# An antibody Fv against a deazaflavin-dependent nitroreductase

The target, a bacterial deazaflavin-dependent nitroreductase: MANAVWDALDGVREVEITVTGRKTGRQITHPVWFVLDEDSVFLVPVTGSDSQWYKNVRQTPMIEVSANGTALSSSATPITEAGRVEHVVGLFKAKYGADTVESYYPRHDVAVQVPLG

The starting Fv: VH: EVQLVQSGAEVKKPGSSVKVSCKASGGSFRDYSVSWVRQAPGQGLEWMGGIYIYFGFTNYAQKFQGRVTITADESTSTAYMELSSLRSEDTAVYYCARRNIFRPSKSEVSWGQGTLVTVSS VL: NFMLTQPHSVSESPGKTVTISCTRSSGDIGNHAVYWYQQRPGSAPTTVIYRKSRRPSGVPDRFSGSIDSSSNSASLTISGLKTEDEADYYCQSYEWSTFIRVFGGGTKLTVL

Here is the predicted structure of the unmutated complex.
Amino acid sequence: MANAVWDALDGVREVEITVTGRKTGRQITHPVWFVLDEDSVFLVPVTGSDSQWYKNVRQTPMIEVSANGTALSSSATPITEAGRVEHVVGLFKAKYGADTVESYYPRHDVAVQVPLG
Amino acid sequence: EVQLVQSGAEVKKPGSSVKVSCKASGGSFRDYSVSWVRQAPGQGLEWMGGIYIYFGFTNYAQKFQGRVTITADESTSTAYMELSSLRSEDTAVYYCARRNIFRPSKSEVSWGQGTLVTVSS
Amino acid sequence: NFMLTQPHSVSESPGKTVTISCTRSSGDIGNHAVYWYQQRPGSAPTTVIYRKSRRPSGVPDRFSGSIDSSSNSASLTISGLKTEDEADYYCQSYEWSTFIRVFGGGTKLTVL
Repeated sequence: MANAVWDALDGVREVEITVTGRKTGRQITHPVWFVLDEDSVFLVPVTGSDSQWYKNVRQTPMIEVSANGTALSSSATPITEAGRVEHVVGLFKAKYGADTVESYYPRHDVAVQVPLG
Repeated sequence: EVQLVQSGAEVKKPGSSVKVSCKASGGSFRDYSVSWVRQAPGQGLEWMGGIYIYFGFTNYAQKFQGRVTITADESTSTAYMELSSLRSEDTAVYYCARRNIFRPSKSEVSWGQGTLVTVSS
Repeated sequence: NFMLTQPHSVSESPGKTVTISCTRSSGDIGNHAVYWYQQRPGSAPTTVIYRKSRRPSGVPDRFSGSIDSSSNSASLTISGLKTEDEADYYCQSYEWSTFIRVFGGGTKLTVL
């Protein structure tokens, strides 16, 4: 299971995440950009700590990451320390281009770690 | 088939500095992180620090903070580790190791051959 | 800061199975990458396991890695032991909040 998701992420530019809505309890799916470092997926919410999916994972950390028909459920860990967030944003800039990341991500106050198992 | 070739053995006096090189072949150099690891005679492996090459982000073990500098030169595909204020307990084999940060199927760690640095009076 | 604790040595007969443990002192080992390295005398380390359980190309499938969350530990299991497996084995993990990476103390495997 973990190997299948890990292989499905190789060379991939976008994944879907599925989170639990904090008010409704319903599953909500978002396409997101991501980077890999070590055995984890790292995410940056577009509007940072104001992002709805970020608020949802703060309440219910269980998150599903899916790509190419393969999925893995894991537990999201918020990253709020500025040096660690800066590192994740740096990985995003390396993957997607610095100008693109600065243009699309107006707030860099949080990131999220999702272990792949 | 990634190869990491390190510079040759060095003999240094206490108080001096050493700079070890690690030249990479295979793969796009900027897609990697490079770690530096040392091993004193008869001892285990000790992580010193590393660099994410694309944006030059460096991180160092507390023990070496202030004495170690890790750099990379993309034009020559070479990473460097410089250790200053050498003491006899810095006698060790110094290894570089690298990992692809973008391709999970290629993220295994590849090791250089090691560089012996001997610090003696 | 955290430590990784390994047994100092293990031994077993050819053809048998050995398991080498790596216990993390703080932080959930399941949330961090774990690597296993083999080092033969006089040689550079080589990677036998990365990302907890993945094998690099060329590493035999008799090498396997696993995680036990209840004991906060990782294990390297080597089945069908061969005399060439006699080496030192190191685990490694990291702490994302500080960018610190740590090796275990190493385990000497003797194949009798």

The site has a largely acidic stretch, target L36, D37, E38 and D39, where a strand runs into a turn. The target's N-terminal helix and adjoining loop present N3, W6, D7 and D10, while another helix presents a face running from R84 through H87, G90 and L91 to K95. Nearby strands add F42, I79 and Q113.

Binder residues are marked HC (heavy chain) or LC (light chain) and numbered sequentially along each chain. Nothing here is measured: every structure and outcome is a computed prediction. Each step modifies the running best, initially the starting Fv, which has no reliably modelled position on the target.

## The HC loops, the helix face and the acidic turn

Step 1. With HC F102→L in place, the binder is predicted to outbind the starting Fv by a wide margin. The complex now has a defined pose, with HC L102 of CDR-H3 resting against target A94 and K95. Leucine may fit this helix end better than a bulky ring, although there are no trustworthy earlier contacts to compare. This variant becomes the running best.

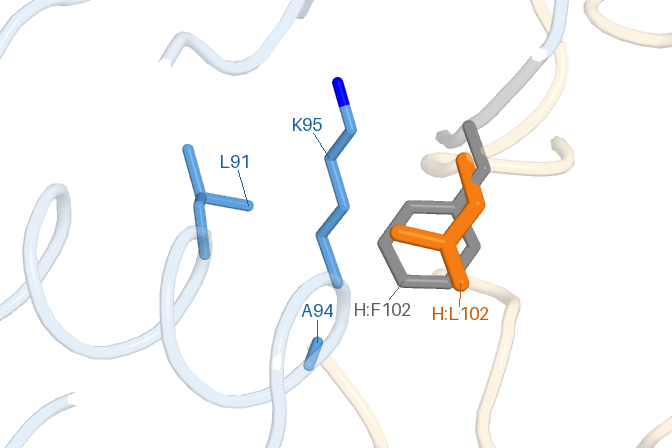
HC F102→L near target L91, A94 and K95, with the old side chain gray, the new one orange and target residues blue. These views use one predicted model apiece and draw its polar contacts as dashes; the discussion ignores those that don't recur across predictions.

Step 2. HC F55→L/LC R54→K takes predicted binding down from the running best. HC F55 in CDR-H2 covers target H87, G90 and L91, whereas leucine misses L91. LC K54 preserves the salt bridge to target D7, and LC K52 picks up a contact with target G117. Reduced helix coverage is the likelier cause, though the two changes are not separated. Neither is kept.

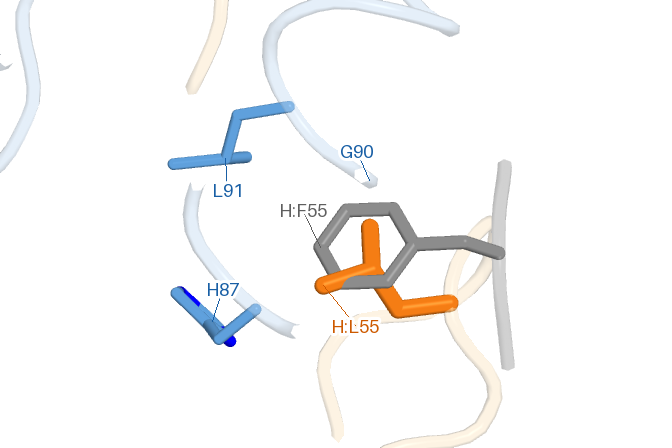
HC F55→L beside target H87, G90 and L91.

Step 3. After HC R99→K/LC R101→S, computed binding deteriorates sharply. HC R99 forms salt bridges with both target D37 and E38, but lysine reaches only E38. Target E38 also loses its salt bridge from LC R101 and its packing with LC Y35. A new contact between HC R103 and target D10 apparently cannot offset the weaker charge pairing at the turn. Both arginines stay.

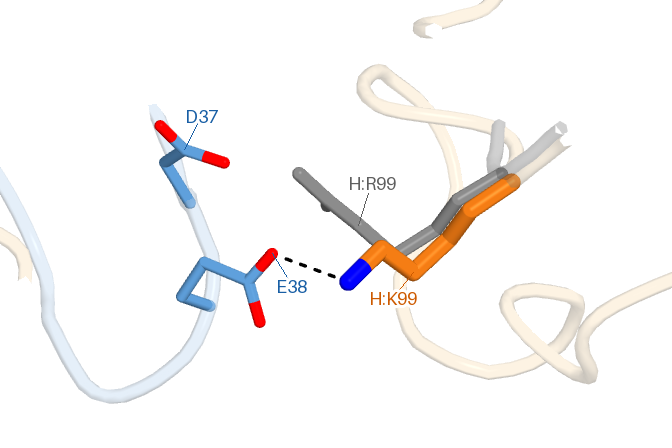
HC R99→K with target D37 and E38.

## CDR-L2 and CDR-L3

Step 4. With LC R51→T/R54→H/S97→E, the binder is expected to roughly match the running best. Both salt bridges to target D7 disappear, as does LC Y35 packing on target E38. However, LC H54 hydrogen-bonds to target D7 and joins LC T51 against target W6, which may compensate. LC E97 only grazes target R84 and Q113. The running best is unchanged.

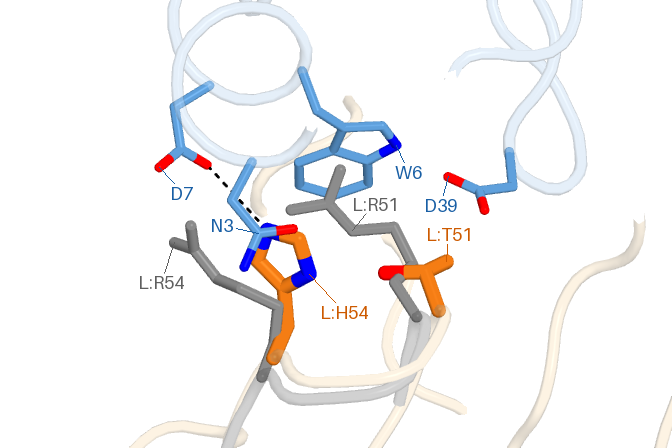
LC R51→T/R54→H among target N3, W6, D7 and D39.

Step 5. HC S105→H/LC W96→Q sends predicted binding far below the running best. Beforehand, HC S105 hydrogen-bonds to target D10 and LC W96 lies against target F42 and Q113. Afterwards, the binder cannot be placed with confidence. Losing the broad indole surface, crowding the serine's position, or both could be responsible. The changes are discarded.

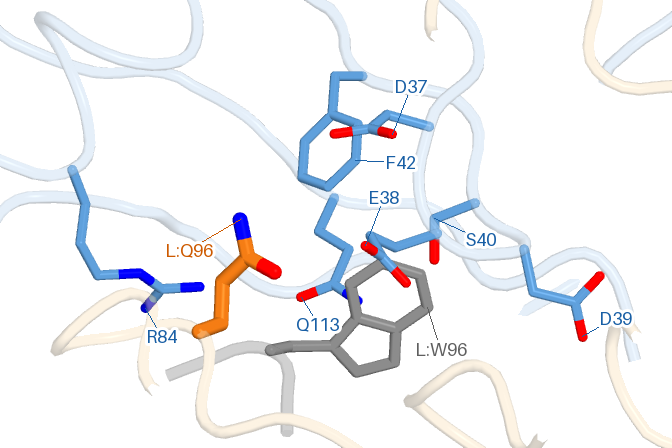
LC W96→Q with target residues including F42, R84 and Q113.

Step 6. After LC F99→Q, modelled binding holds about steady. Glutamine lies against target R84 and H87 just as phenylalanine does, which suggests that this CDR-L3 position has no particular need for a ring. The change is not carried forward.

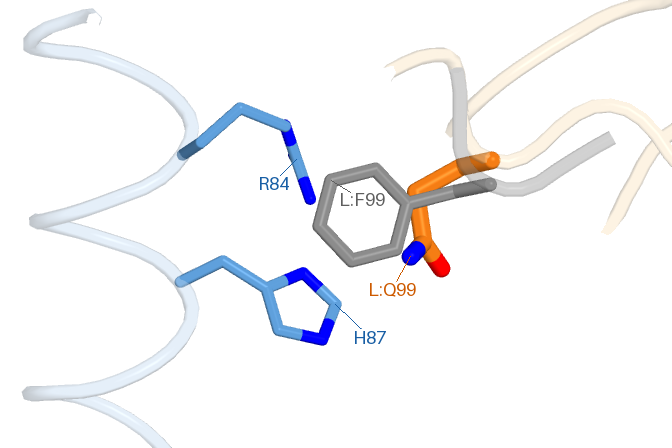
LC F99→Q next to target R84 and H87.

## Around the two target helices

Step 7. With HC D31→A/F57→G in place, the binder is predicted to outbind the running best. HC position 31 makes no lasting target contact in either form, and glycine gives up the contact of HC F57 with target H87. Elsewhere, HC Y54 gains a hydrogen bond to the backbone of target A98. Glycine might let CDR-H2 settle differently, but the contacts do not clearly explain the gain. Both changes enter the running best.

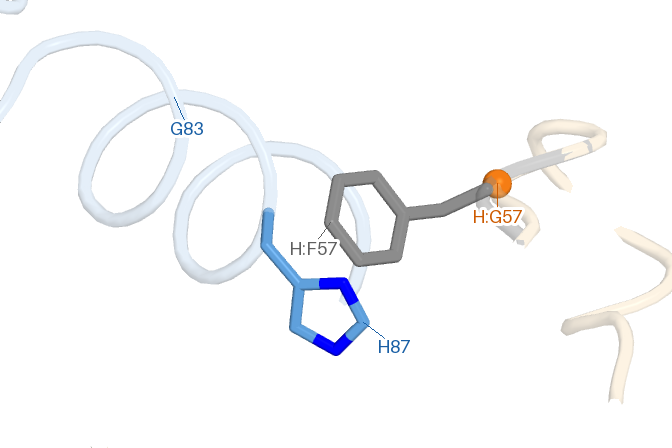
HC F57→G near target G83 and H87.

Step 8. HC P104→V/LC R54→W leaves predicted binding essentially flat. Valine keeps proline's contacts with target D10 and L36 and adds W6. The backbones of HC V104 and S105 now hydrogen-bond to target D10, and HC R103 touches target G11. Meanwhile, LC W54 trades the salt bridge with target D7 for packing and a hydrogen bond at N3, and LC K52 loses its hydrogen bond to target G117. Gains and losses may cancel, and neither change is kept.

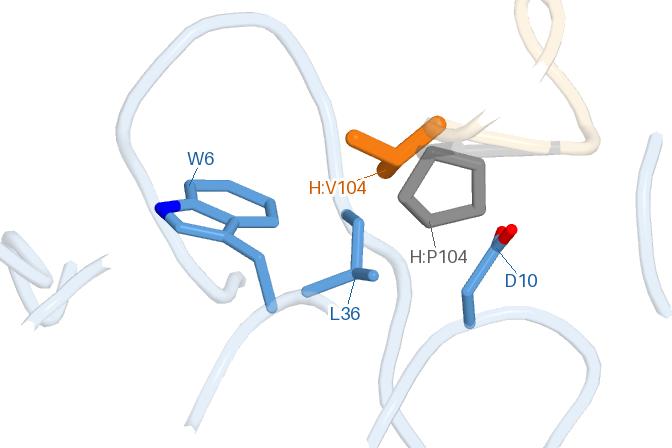
HC P104→V with target W6, D10 and L36.

Step 9. After LC R54→Y/S97→G, computed binding deteriorates greatly. Tyrosine replaces the salt bridge to target D7 with a hydrogen bond and touches target N3. LC G97 keeps a backbone hydrogen bond to target R84 and adds one to Q113, while LC F99 loses contact with R84. These shifts hardly explain so large a drop, since steps 4 and 8 tolerate losing the same bridge. Glycine may loosen CDR-L3, but it is not tested alone. The running best stands.

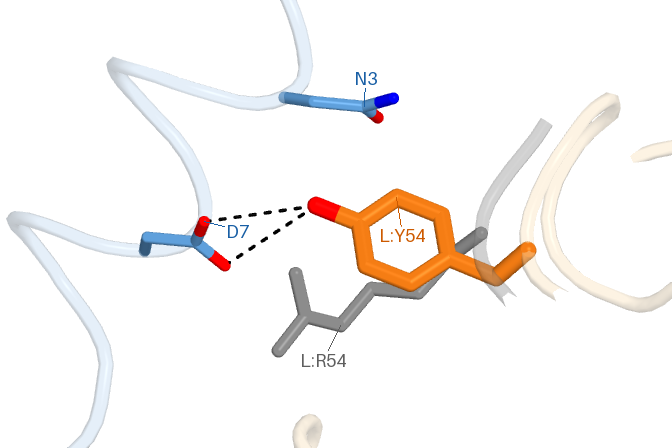
LC R54→Y beside target N3 and D7.

Step 10. With HC Y52→E/LC W96→G, the binder is expected to fall far short of the running best. HC Y52 hydrogen-bonds to target D37 and leans on H87 and L91, while LC W96 spans target T77, I79, R84 and Q113. Without them, no dependable pose emerges. Glutamate may be repelled by target D37, and glycine cannot replace the indole's surface, so either change could account for the loss. Both are dropped.

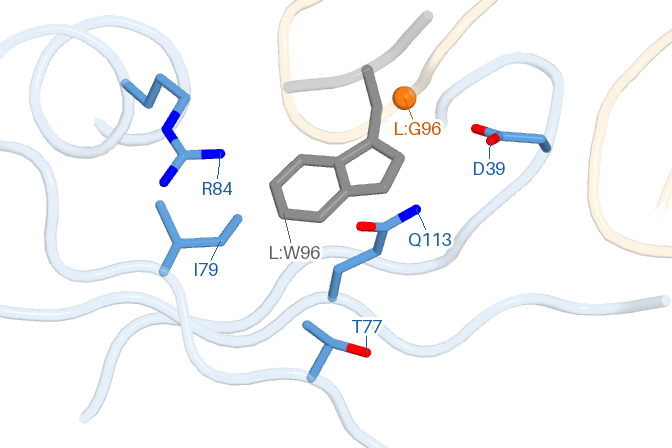
LC W96→G among target D39, T77, I79, R84 and Q113.

## CDR-H3 beside target D10 and L36

Step 11. HC Y54→D/HC P104→H/LC F99→G lifts predicted binding above the running best. HC H104 lies against target W6 and L36 and hydrogen-bonds to the L36 backbone. Its own backbone, which unlike proline's has an amide hydrogen, bonds to target D10, as does that of HC S105.

In exchange, HC R103 loses its salt bridge to target D10. HC D54 keeps the contact with target A94 but gives up tyrosine's interactions with K93 and A98, and LC G99 leaves target H87 and only brushes R84. The new hydrogen bonds plausibly outweigh these losses, though no single change can be credited. All three join the running best.

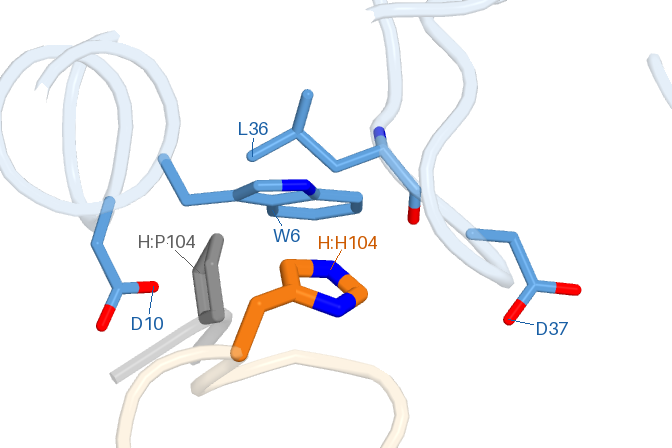
HC P104→H with target W6, D10, L36 and D37.

Step 12. After HC H104→P/LC K52→H, modelled binding deteriorates. Proline still touches target W6 and L36, but the hydrogen bonds gained in step 11 vanish, while HC R103 regains its bridge to target D10. LC H52 loses lysine's salt bridge to target D39 and scarcely reaches G117. The result fits a role for those hydrogen bonds, although the lost charge pair could matter as much. HC H104 and LC K52 remain.

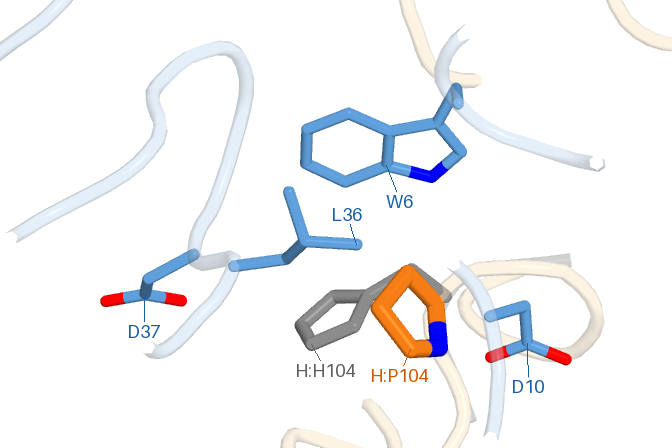
HC H104→P with target W6, D10, L36 and D37.

## Target D37 to D39 and the helix face

Step 13. With HC F55→Q/HC R99→H/LC S97→W in place, the binder is predicted to underperform the running best severely. HC Q55 leaves target H87, G90 and L91 and merely skims A94. HC H99 makes neither of arginine's salt bridges, and HC Y52 loses its hold on target D37 and H87. The LC gains contacts, including LC W97 against target R84, but these seem unable to replace the HC interactions. None of the changes is kept.

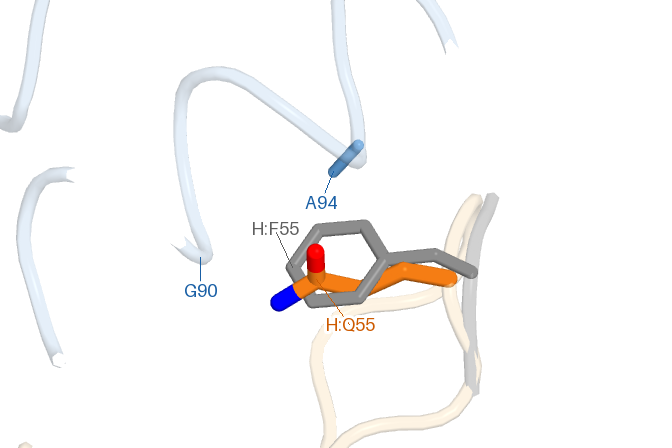
HC F55→Q near target G90 and A94, with the old binder superimposed on the new pose.

Step 14. LC A33→N leaves computed binding about level with the running best. Alanine in CDR-L1 sits against target E38 and D39, whereas asparagine hydrogen-bonds to both the side chain and backbone of E38. However, LC R51 loses its packing on target D39, LC K52 its salt bridge there, and LC N31 its contact with target P115. The larger side chain seems to gain at its neighbours' expense, and alanine stays.

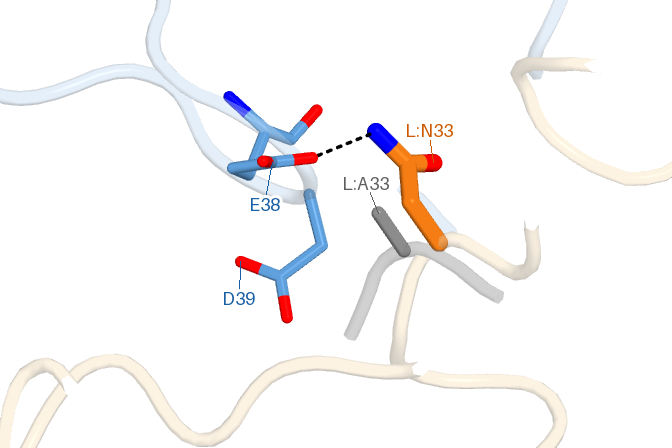
LC A33→N beside target E38 and D39.

Step 15. After HC R99→Y, predicted binding deteriorates steeply. Tyrosine finds no stable target contact, so the salt bridges to target D37 and E38 are gone. HC Y52 also stops packing against target D37, and LC S53 loses its hydrogen bond to target N3. This single change isolates the position. Lysine, histidine and tyrosine all miss target D37, suggesting that arginine's long reach and broad charged group are what engage both acids. HC R99 is retained.

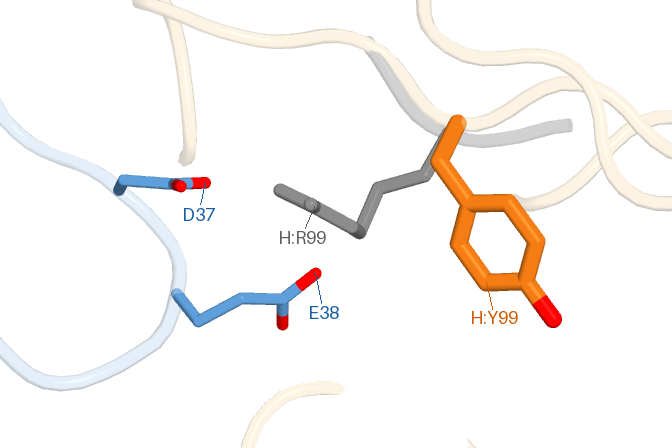
HC R99→Y with target D37 and E38.

Step 16. With HC F55→M, the binder is expected to bind far more weakly than the running best. Methionine touches target H87 and G90 but not L91, and LC R54 loses its packing on target N3. Leucine, glutamine and methionine all miss target L91, so a flat, rigid ring appears to matter beyond hydrophobicity alone. The contacts do not explain why this drop exceeds that in step 2. HC F55 stays.

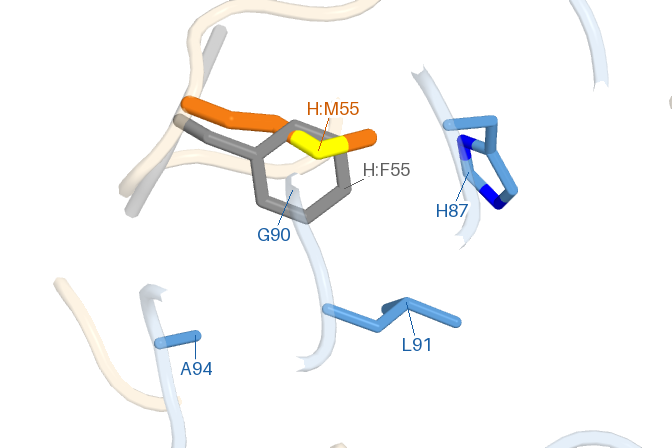
HC F55→M against target H87, G90, L91 and A94.

## The whole interface

The best design overall is that of step 11. It carries HC D31→A/Y54→D/F57→G/F102→L/P104→H and LC F99→G, has a confidently modelled interface, and is predicted to bind far better than the starting Fv.

Its sequence: VH: EVQLVQSGAEVKKPGSSVKVSCKASGGSFRAYSVSWVRQAPGQGLEWMGGIYIDFGGTNYAQKFQGRVTITADESTSTAYMELSSLRSEDTAVYYCARRNILRHSKSEVSWGQGTLVTVSS VL: NFMLTQPHSVSESPGKTVTISCTRSSGDIGNHAVYWYQQRPGSAPTTVIYRKSRRPSGVPDRFSGSIDSSSNSASLTISGLKTEDEADYYCQSYEWSTGIRVFGGGTKLTVL

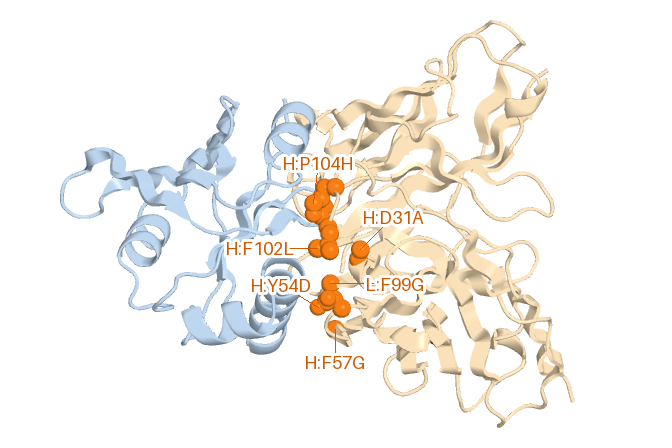
The final complex, with the target pale blue, the binder pale orange and side chains that differ from the start as orange spheres.

At the acidic turn, the predictions favor positive charge, above all arginine at HC 99, which pairs with both target D37 and E38. LC R101 also pairs with target E38, and LC R51 and K52 with target D39, though their individual contributions are not isolated. On the helix face, they favor phenylalanine at HC 55, spanning target H87, G90 and L91, but leucine over phenylalanine at HC 102, beside target A94.

On the less direct evidence of combined changes, they favor HC Y52 between target D37 and the helix, and the large indole of LC W96 against target F42, I79 and Q113. Near target D10 and L36, they favor the hydrogen bonding of HC H104 and S105.

The predictions tolerate small residues at HC 57 and LC 99, and several kinds of side chain at LC 54. They argue against replacing HC R99, exchanging HC F55 for a non-aromatic side chain, or using combinations that strip away the rings of HC Y52 or LC W96.